Reshaping a minibinder against a DUF4426 domain-containing protein

The target, a DUF4426 domain-containing protein from Gammaproteobacteria: MRVALSILLSLCLLGTAQAEQKQRFGNYDVHYSIVNTTFLKPDVAKAYGITRGDDRFILNISVRELQADGSDVARKSEVSGTVFNLIHRKSLDFQEIDERDAIYYIAQFTADNKEMLDFTLSIKPDSSARSYKLQFNKKLYTGK

The starting binder, 73 residues long: DAEREAARREKRALARELARNDPRFAGFSEEEILDGLMYNYGPDPARGLIPEQRLTPDEFLLVLRLERHAARQ

Folding the sequences together gives this model.
């Protein structure tokens, strides 16, 4: 059973929750993901000024430029946007995390359990003359 | 105790596989991945997670990246 449990956990990480959220704009892939702040250890959340809570989340944005050889590279970008819950539209405050080969932008927001939120983001990669509009929605689950 | 230790041994095999063979986890040590697996997928009943709250691989990677970046600061 131990081997079967390891294989099952591998499938959970690799197979059943695999869909990477991204949209392509020209030669840019813009990746986005959302994580509940309770998955951050307290000292990690504190380091970023993130308030941990069941109703508190972070949005992550990462911009990659596709190269002619099939590889991609991280790109610094101007990132801004809003989150909308059918009643209120609130601005997202992004902070940049630059680790040279990985550049990403995180912003905090809140949601009620099972709330559907609409995100509208403006993303201008430094290597691009234009901004791109990224829109998506997400249903959020709290631990209650 | 014995259940937690058994879970840690099981997750170590997965952490080793990811550290060695999965390009997404390049630059993370087996121990970093294991600690993340135990924190986010371990047998702690206090977390009480439902399937919709489970981290995808990309969400797990974000958590690991934030941990590593904070540690380097």
């Amino acid at each position: 059973m131990r081997v079967a449990l390891s294989i099952l956990l591998s499938l959970c990480l690799l197979g059943t929750a695999q869909a990477e959220q991204k949209q392509r704009f020209g030669n840019y892939d813009v990746h986005y993901s959302i994580v509940n702040t309770t998955f951050l250890k307290p000292d990690v959340a504190k380091a970023y000024g993130i308030t941990r809570g069941d109703d508190r989340f972070i949005l992550n944005i990462s911009v990659r430029e596709l190269q002619a050889d099939g590889s991609d590279v991280a790109r610094k970008s101007e990132v801004s946007g809003t989150v909308f819950n059918l009643i209120h539209r609130k601005s997202l405050d992004f902070q940049e995390i630059d680790e040279r080969d990985a550049i990403y932008y995180i912003a905090q927001f809140t949601a009620d359990n099972k709330e559907m939120l609409d995100f509208t983001l403006s993303i201008k990669p430094d290597s691009s003359a234009r901004s791109y509009k990224l829109q998506f929605n997400k249903k959020l689950y709290t631990g209650k | 105790d014995a259940e937690r230790e058994a879970a840690r041994r099981e997750k170590r095999a997965l952490a080793r596989e990811l550290a060695r063979n999965d390009p997404r986890f390049a630059g993370f040590s087996e121990e970093e991945i294991l600690d993340g697996l135990m924190y986010n997928y371990g047998p702690d009943p206090a977390r009480g997670l439902i399937p919709e709250q489970r981290l995808t691989p990309d969400e797990f990677l974000l958590v690991l990246r934030l941990e590593r970046h904070a540690a380097r600061q």

The binder's second helix and the following loop gather around target Phe39. Its third helix crosses target strand residues Val35, Asn60 and Tyr104, reaching Tyr48 and Glu99. Every structure and binding outcome here is computed rather than measured.

We begin with serine in place of Glu67, a third-helix residue resting against target Val44. Here the substitution raises predicted binding, and this becomes the working design. Serine only grazes Val44, but binder Ala70 now meets it, binder Val63 reaches target Leu40, and binder Arg47 hydrogen-bonds to target Thr38. A small, uncharged side chain probably lets the helix settle against this nonpolar patch.

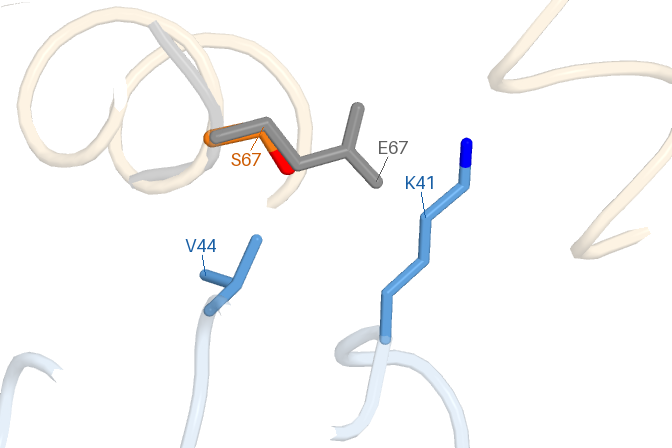
Serine in place of Glu67 near target Lys41 and Val44, with the old side chain gray, the new one orange and target residues blue. Throughout, dashed lines are the polar contacts of just the one model drawn; the discussion ignores those that don't recur across predictions.

Next come leucine in place of Arg47, isoleucine in place of Glu52 and methionine in place of Val63. On the target, the arginine touches Thr38 and Phe39, the glutamate Tyr141, and the valine Phe39 and Leu40. In a word, the prediction is worse. The binder shifts, and although methionine adds target Val35, both loop positions lose their contacts, which may outweigh that gain.

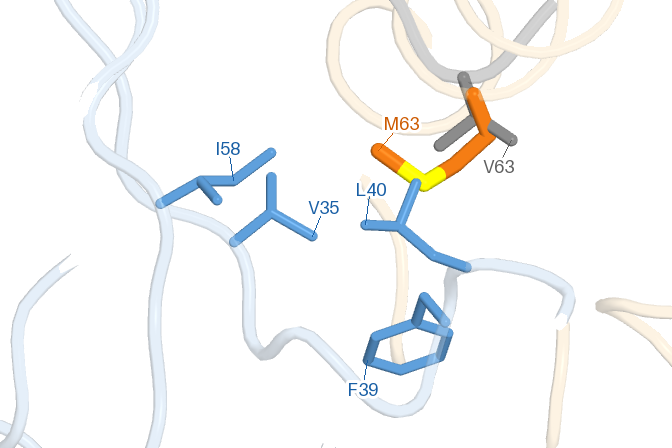
Methionine in place of Val63, with target Val35, Phe39, Leu40 and Ile58.

Round three puts glutamine in place of Asn40, which lies against target Phe39 and hydrogen-bonds to its backbone. Bottom line: predicted binding is essentially unaffected, and asparagine stays. Glutamine makes both contacts, so either amide seems to serve.

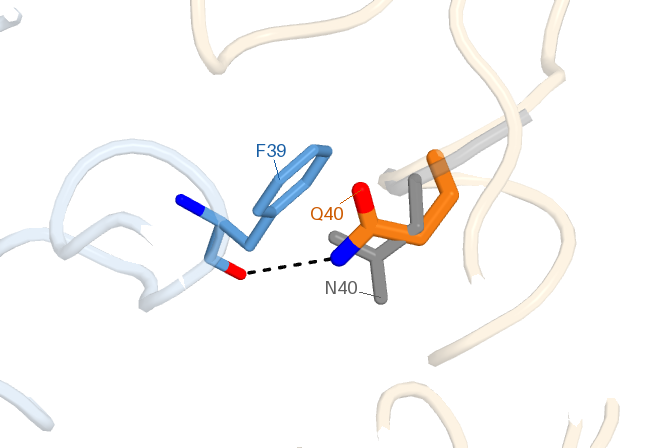
Glutamine in place of Asn40, beside target Phe39.

Now we have aspartate in place of Arg47, proline in place of Ile50 and glutamate in place of Ser67. The arginine touches target Thr38 and Phe39, the isoleucine has no stable partner, and the serine grazes target Val44. Here the combination lowers modelled binding. The pose moves, Asp47 is disengaged, and Glu67 meets target Lys41 and Val44. Undoing the first substitution plausibly contributes.

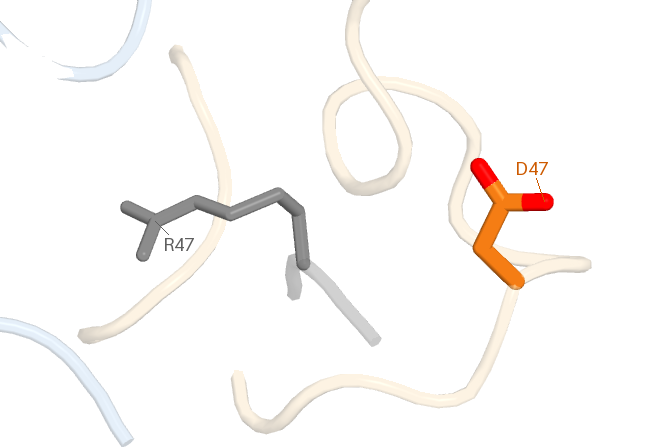
Aspartate in place of Arg47, with the old binder laid onto the new pose and no target residue close enough to draw.

Round five combines lysine in place of Glu10, glutamine in place of Glu59 and arginine in place of His69. Glu10 has no lasting contact, Glu59 touches target Val35, and His69 meets target Tyr48, Ile97 and Glu99. I'd call the prediction neutral, and none is kept. Gln59 adds a hydrogen bond to the backbone of target Ile34 while binder Ala70 loses target Tyr48, perhaps an even trade.

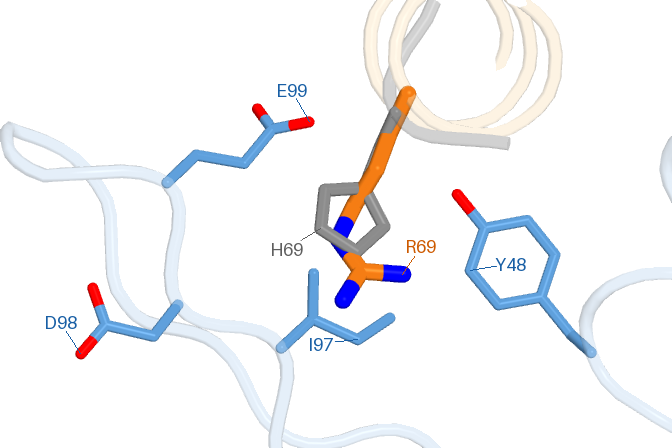
Arginine in place of His69, with target Tyr48, Ile97, Asp98 and Glu99.

Then comes asparagine in place of Leu66, which leans on target Tyr48 and hydrogen-bonds to it through its own backbone. The upshot is far poorer predicted binding. No reliable pose emerges, so there are no new contacts to read. I suspect a polar amide is badly suited to these largely hydrophobic surroundings.

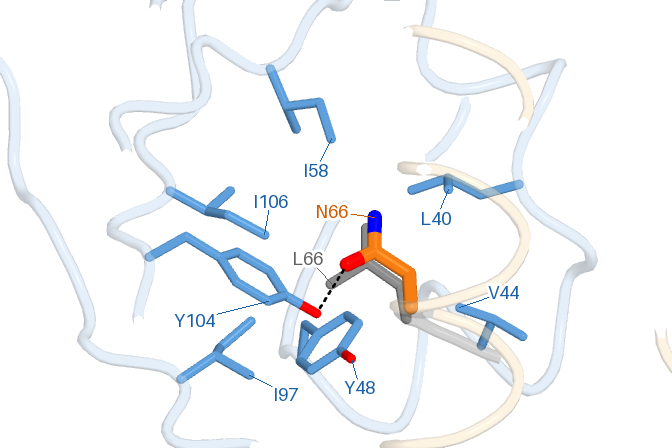
Asparagine in place of Leu66, with target residues including Leu40, Tyr48 and Ile97.

Asparagine in place of Leu66 returns, with leucine in place of both Ile50, which lacks a steady partner, and Glu52, which touches target Tyr141. Here predicted binding falls sharply. Again there is no trustworthy pose, and the asparagine alone is enough to account for that.

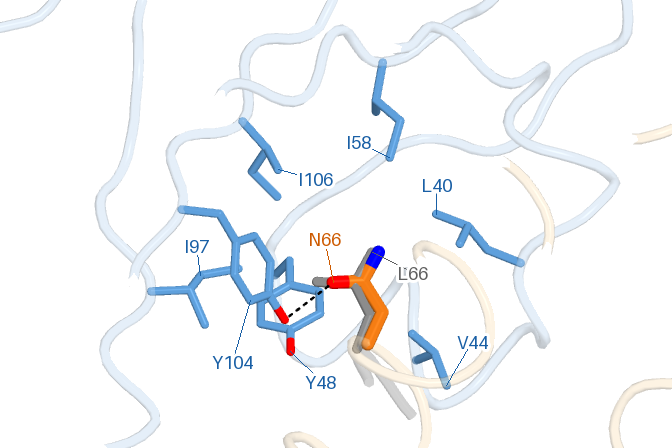
Asparagine in place of Leu66, with target residues including Val44, Tyr48, Ile58 and Ile106.

Round eight brings serine in place of the unengaged Glu10, threonine in place of Tyr39 and valine in place of Leu55. The tyrosine spans target Phe39, Leu40 and Lys41 and hydrogen-bonds to target Arg52, while the leucine touches target Phe39. Summed up, the prediction is much worse. The pose shifts, Val55 retains its partner, and Thr39 reaches only target Lys41. Losing the broad aromatic ring is the likeliest cause, though it is not isolated.

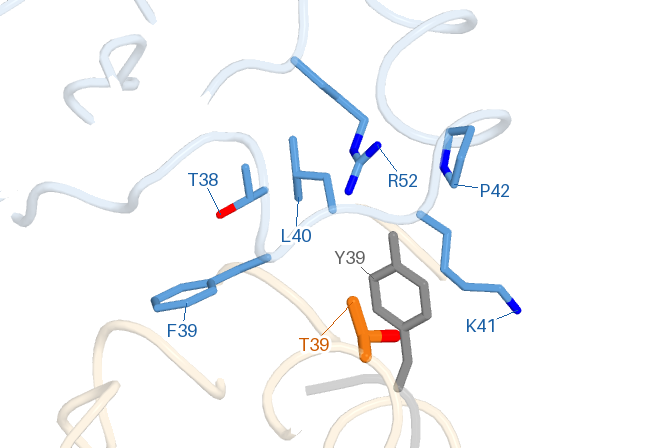
Threonine in place of binder Tyr39, with target Thr38 through Pro42 and Arg52.

Next are glutamine in place of Glu10, glutamate in place of Asp58 and phenylalanine in place of Leu62. Glu10 is still free, Asp58 sits near the like-charged target Glu20, and Leu62 touches target Asn60. Bottom line: improved predicted binding, and all three enter the working design. Phe62 covers target Val35, Ile58, Asn60, Tyr104 and Ile106, and binder Arg65 gains salt bridges to target Glu99 and Asp101. The ring probably fills the strand surface better, though the substitutions arrive together.

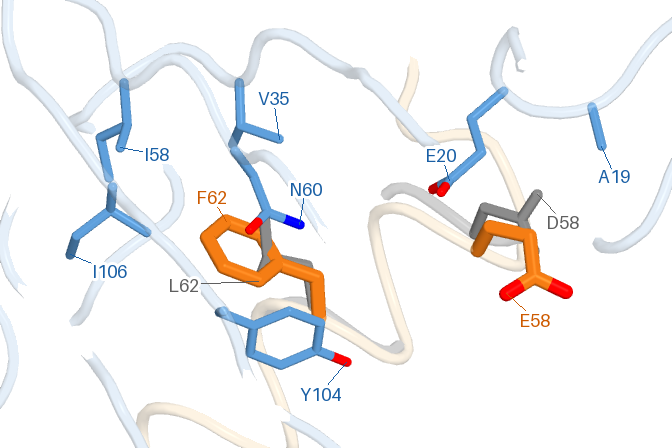
Phenylalanine in place of Leu62 and glutamate in place of Asp58, with target residues including Glu20, Val35, Ile58, Asn60 and Tyr104.

Round ten tries serine in place of Gln53, asparagine in place of Arg65 and methionine in place of Leu66. The glutamine engages target Tyr141 and Thr142, the arginine makes those salt bridges, and the leucine touches target Tyr48 and Ile97. Here computed binding drops. Ser53 moves to target Phe39, Met66 keeps leucine's partners, and Asn65 hydrogen-bonds to target Tyr104. The salt bridges go, as does one from binder Arg68 to target Glu99, so lost charge pairing may be responsible.

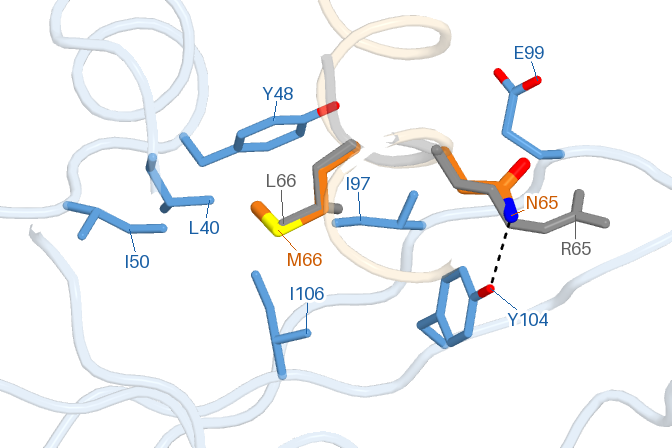
Methionine in place of Leu66 and asparagine in place of Arg65, with target residues including Tyr48, Ile97, Glu99 and Tyr104.

Proline in place of Gly48 alters a loop residue with no stable target contact. My word for the predicted result is worse. Proline brushes target Gly143 and Lys144, and neighbouring loop residues gain contacts, while binder Pro57 loses target Leu13. These changes don't clearly explain the decline.

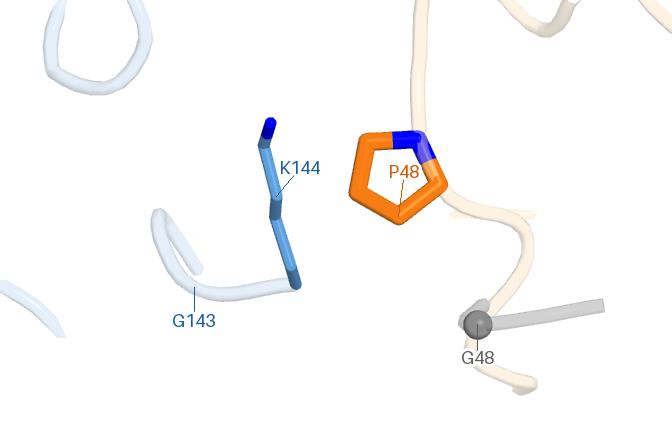
Proline in place of Gly48 near target Gly143 and Lys144, with the old binder laid onto the new pose.

Round twelve puts methionine in place of Glu52, which lies against target Tyr141. On balance, modelled binding is about the same, and glutamate stays. Methionine finds no steady partner and binder Arg65 loses its salt bridges, but new packing elsewhere, including binder Leu66 against target Leu40, may compensate.

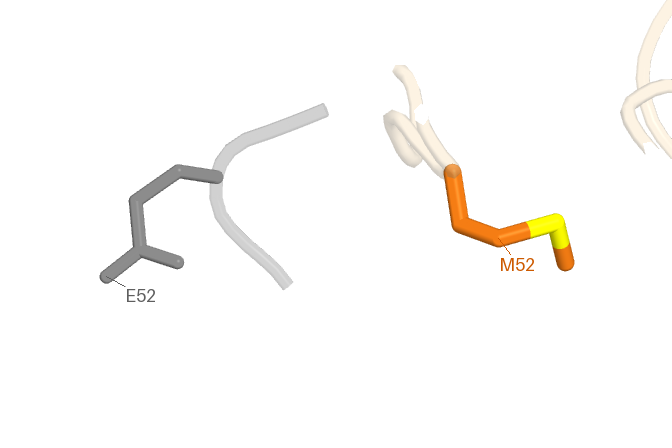
Methionine in place of Glu52, with the old binder laid onto the new pose and no target residue near enough to show.

Now come valine in place of Arg24, arginine in place of Tyr41 and alanine in place of Ser67. The tyrosine rests on target Leu13, while Arg24 and Ser67 skim target Leu14 and Val44, respectively. Here the set lowers predicted binding. The binder shifts, positions 24 and 41 disengage, and its own Leu14 loses target Leu9 and Leu13. A charge may be a poor exchange for a ring beside these leucines.

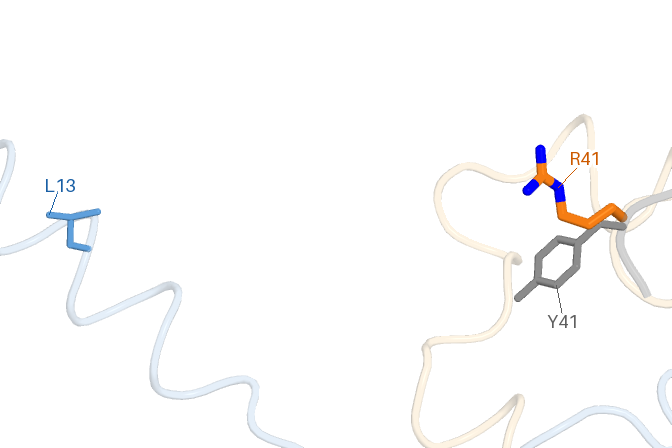
Arginine in place of Tyr41, with target Leu13.

Serine in place of Ala46 changes a loop position without a steady partner. In a word, the prediction is neutral, and alanine stays. Serine finds no partner either, which may be why it matters little, although a few contacts elsewhere lapse.

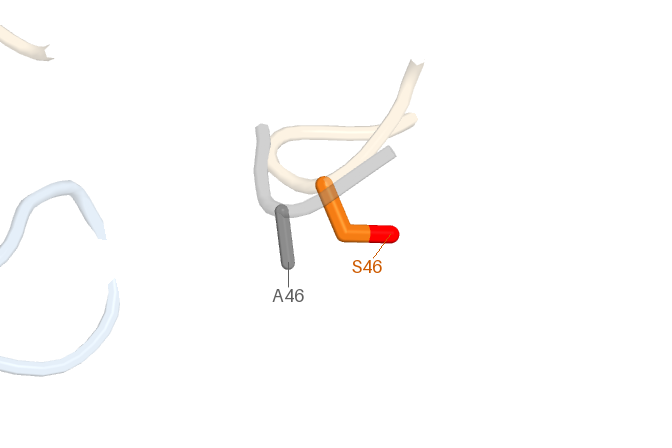
Serine in place of Ala46, with no target residue close enough to draw.

Round fifteen joins glutamate in place of Ala46, proline in place of Gly48 and alanine in place of Arg72. Only the arginine touches the target, lightly, at Glu99. Bottom line: improved predicted binding, and the working design takes all three. None makes a stable contact, but binder Arg47 meets target Thr38, and binder Gln53 gains target Phe39 and a hydrogen bond to the backbone of target Tyr141. The loop may sit better, but proline alone fared worse, so the cause remains unclear.

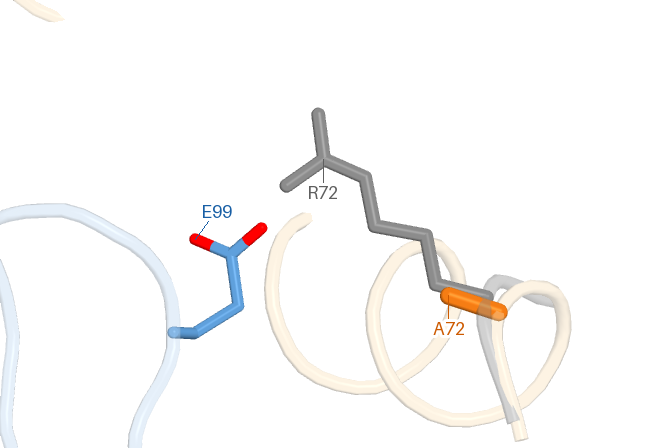
Alanine in place of Arg72, with target Glu99.

Next is alanine in place of Glu17, a first-helix residue with no lasting target contact. Here predicted binding holds steady, and glutamate stays. Alanine is equally unengaged, and new contacts from binder Leu14 and Arg54 to the target's leucine-rich helix apparently add little.

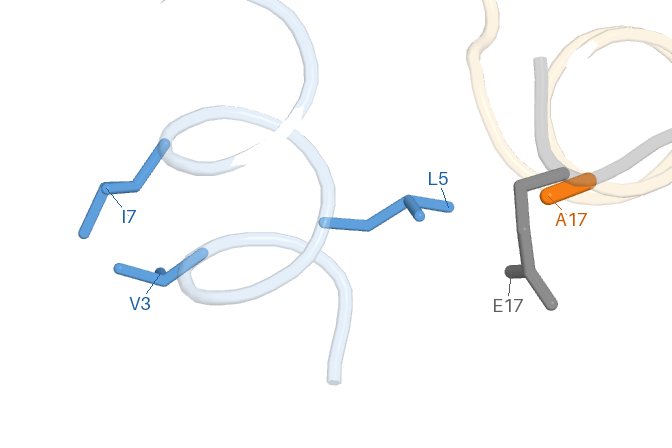
Alanine in place of Glu17, with target Val3, Leu5 and Ile7.

Round seventeen has isoleucine in place of Leu37, lysine in place of Glu52 and lysine in place of Arg68. On the target, the leucine grazes Leu14, the glutamate touches Tyr141, and the arginine pairs with Glu99 and lies against Arg100. I'd sum up the prediction as worse. The pose shifts, Ile37 loses contact, and both lysines only brush the target. The lost salt bridge and rearranged loop may share the blame.

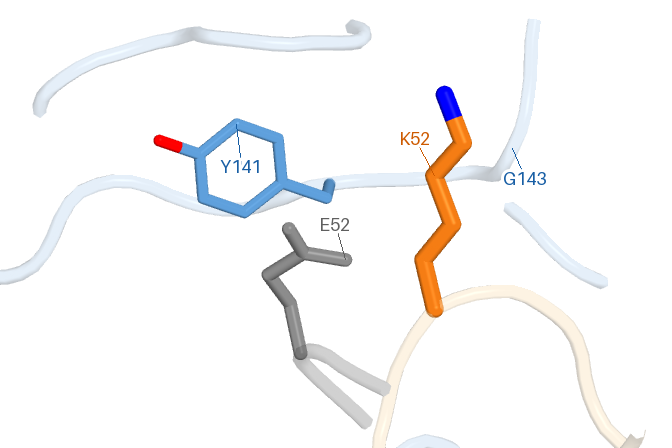
Lysine in place of Glu52 near target Tyr141 and Gly143, with the old binder laid onto the new pose.

The best design overall comes from round fifteen and carries Gln10, Glu46, Pro48, Glu58, Phe62, Ser67 and Ala72. It is predicted to bind far better than the start, with a confidently modelled interface.

Its sequence: DAEREAARRQKRALARELARNDPRFAGFSEEEILDGLMYNYGPDPERPLIPEQRLTPEEFLFVLRLSRHAAAQ

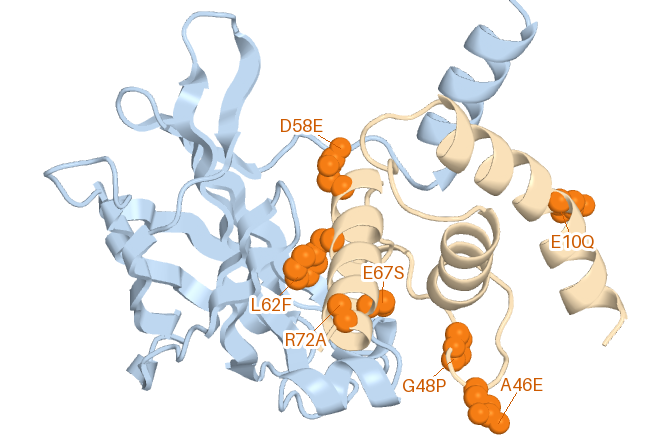
The whole final complex, with the target pale blue, the binder pale orange and side chains that differ from the start as orange spheres.

The predictions favor a hydrophobic face on the binder's third helix, with phenylalanine at 62 over the target's strands, leucine at 66 against target Tyr48 and Ile97, and a small serine at 67 alongside. They also favor designs that keep arginines at 65 and 68 near target Glu99. Around target Phe39, they favor binder Tyr39, an amide at 40 and glutamine at 53.

The clearest things to avoid are asparagine at binder position 66 and glutamate at 67, along with proline at 48 on its own. Shrinking binder Tyr39, putting a charge at 41, or replacing the arginines at 47, 65 or 68 also looks unfavorable, though that evidence comes only from combined substitutions.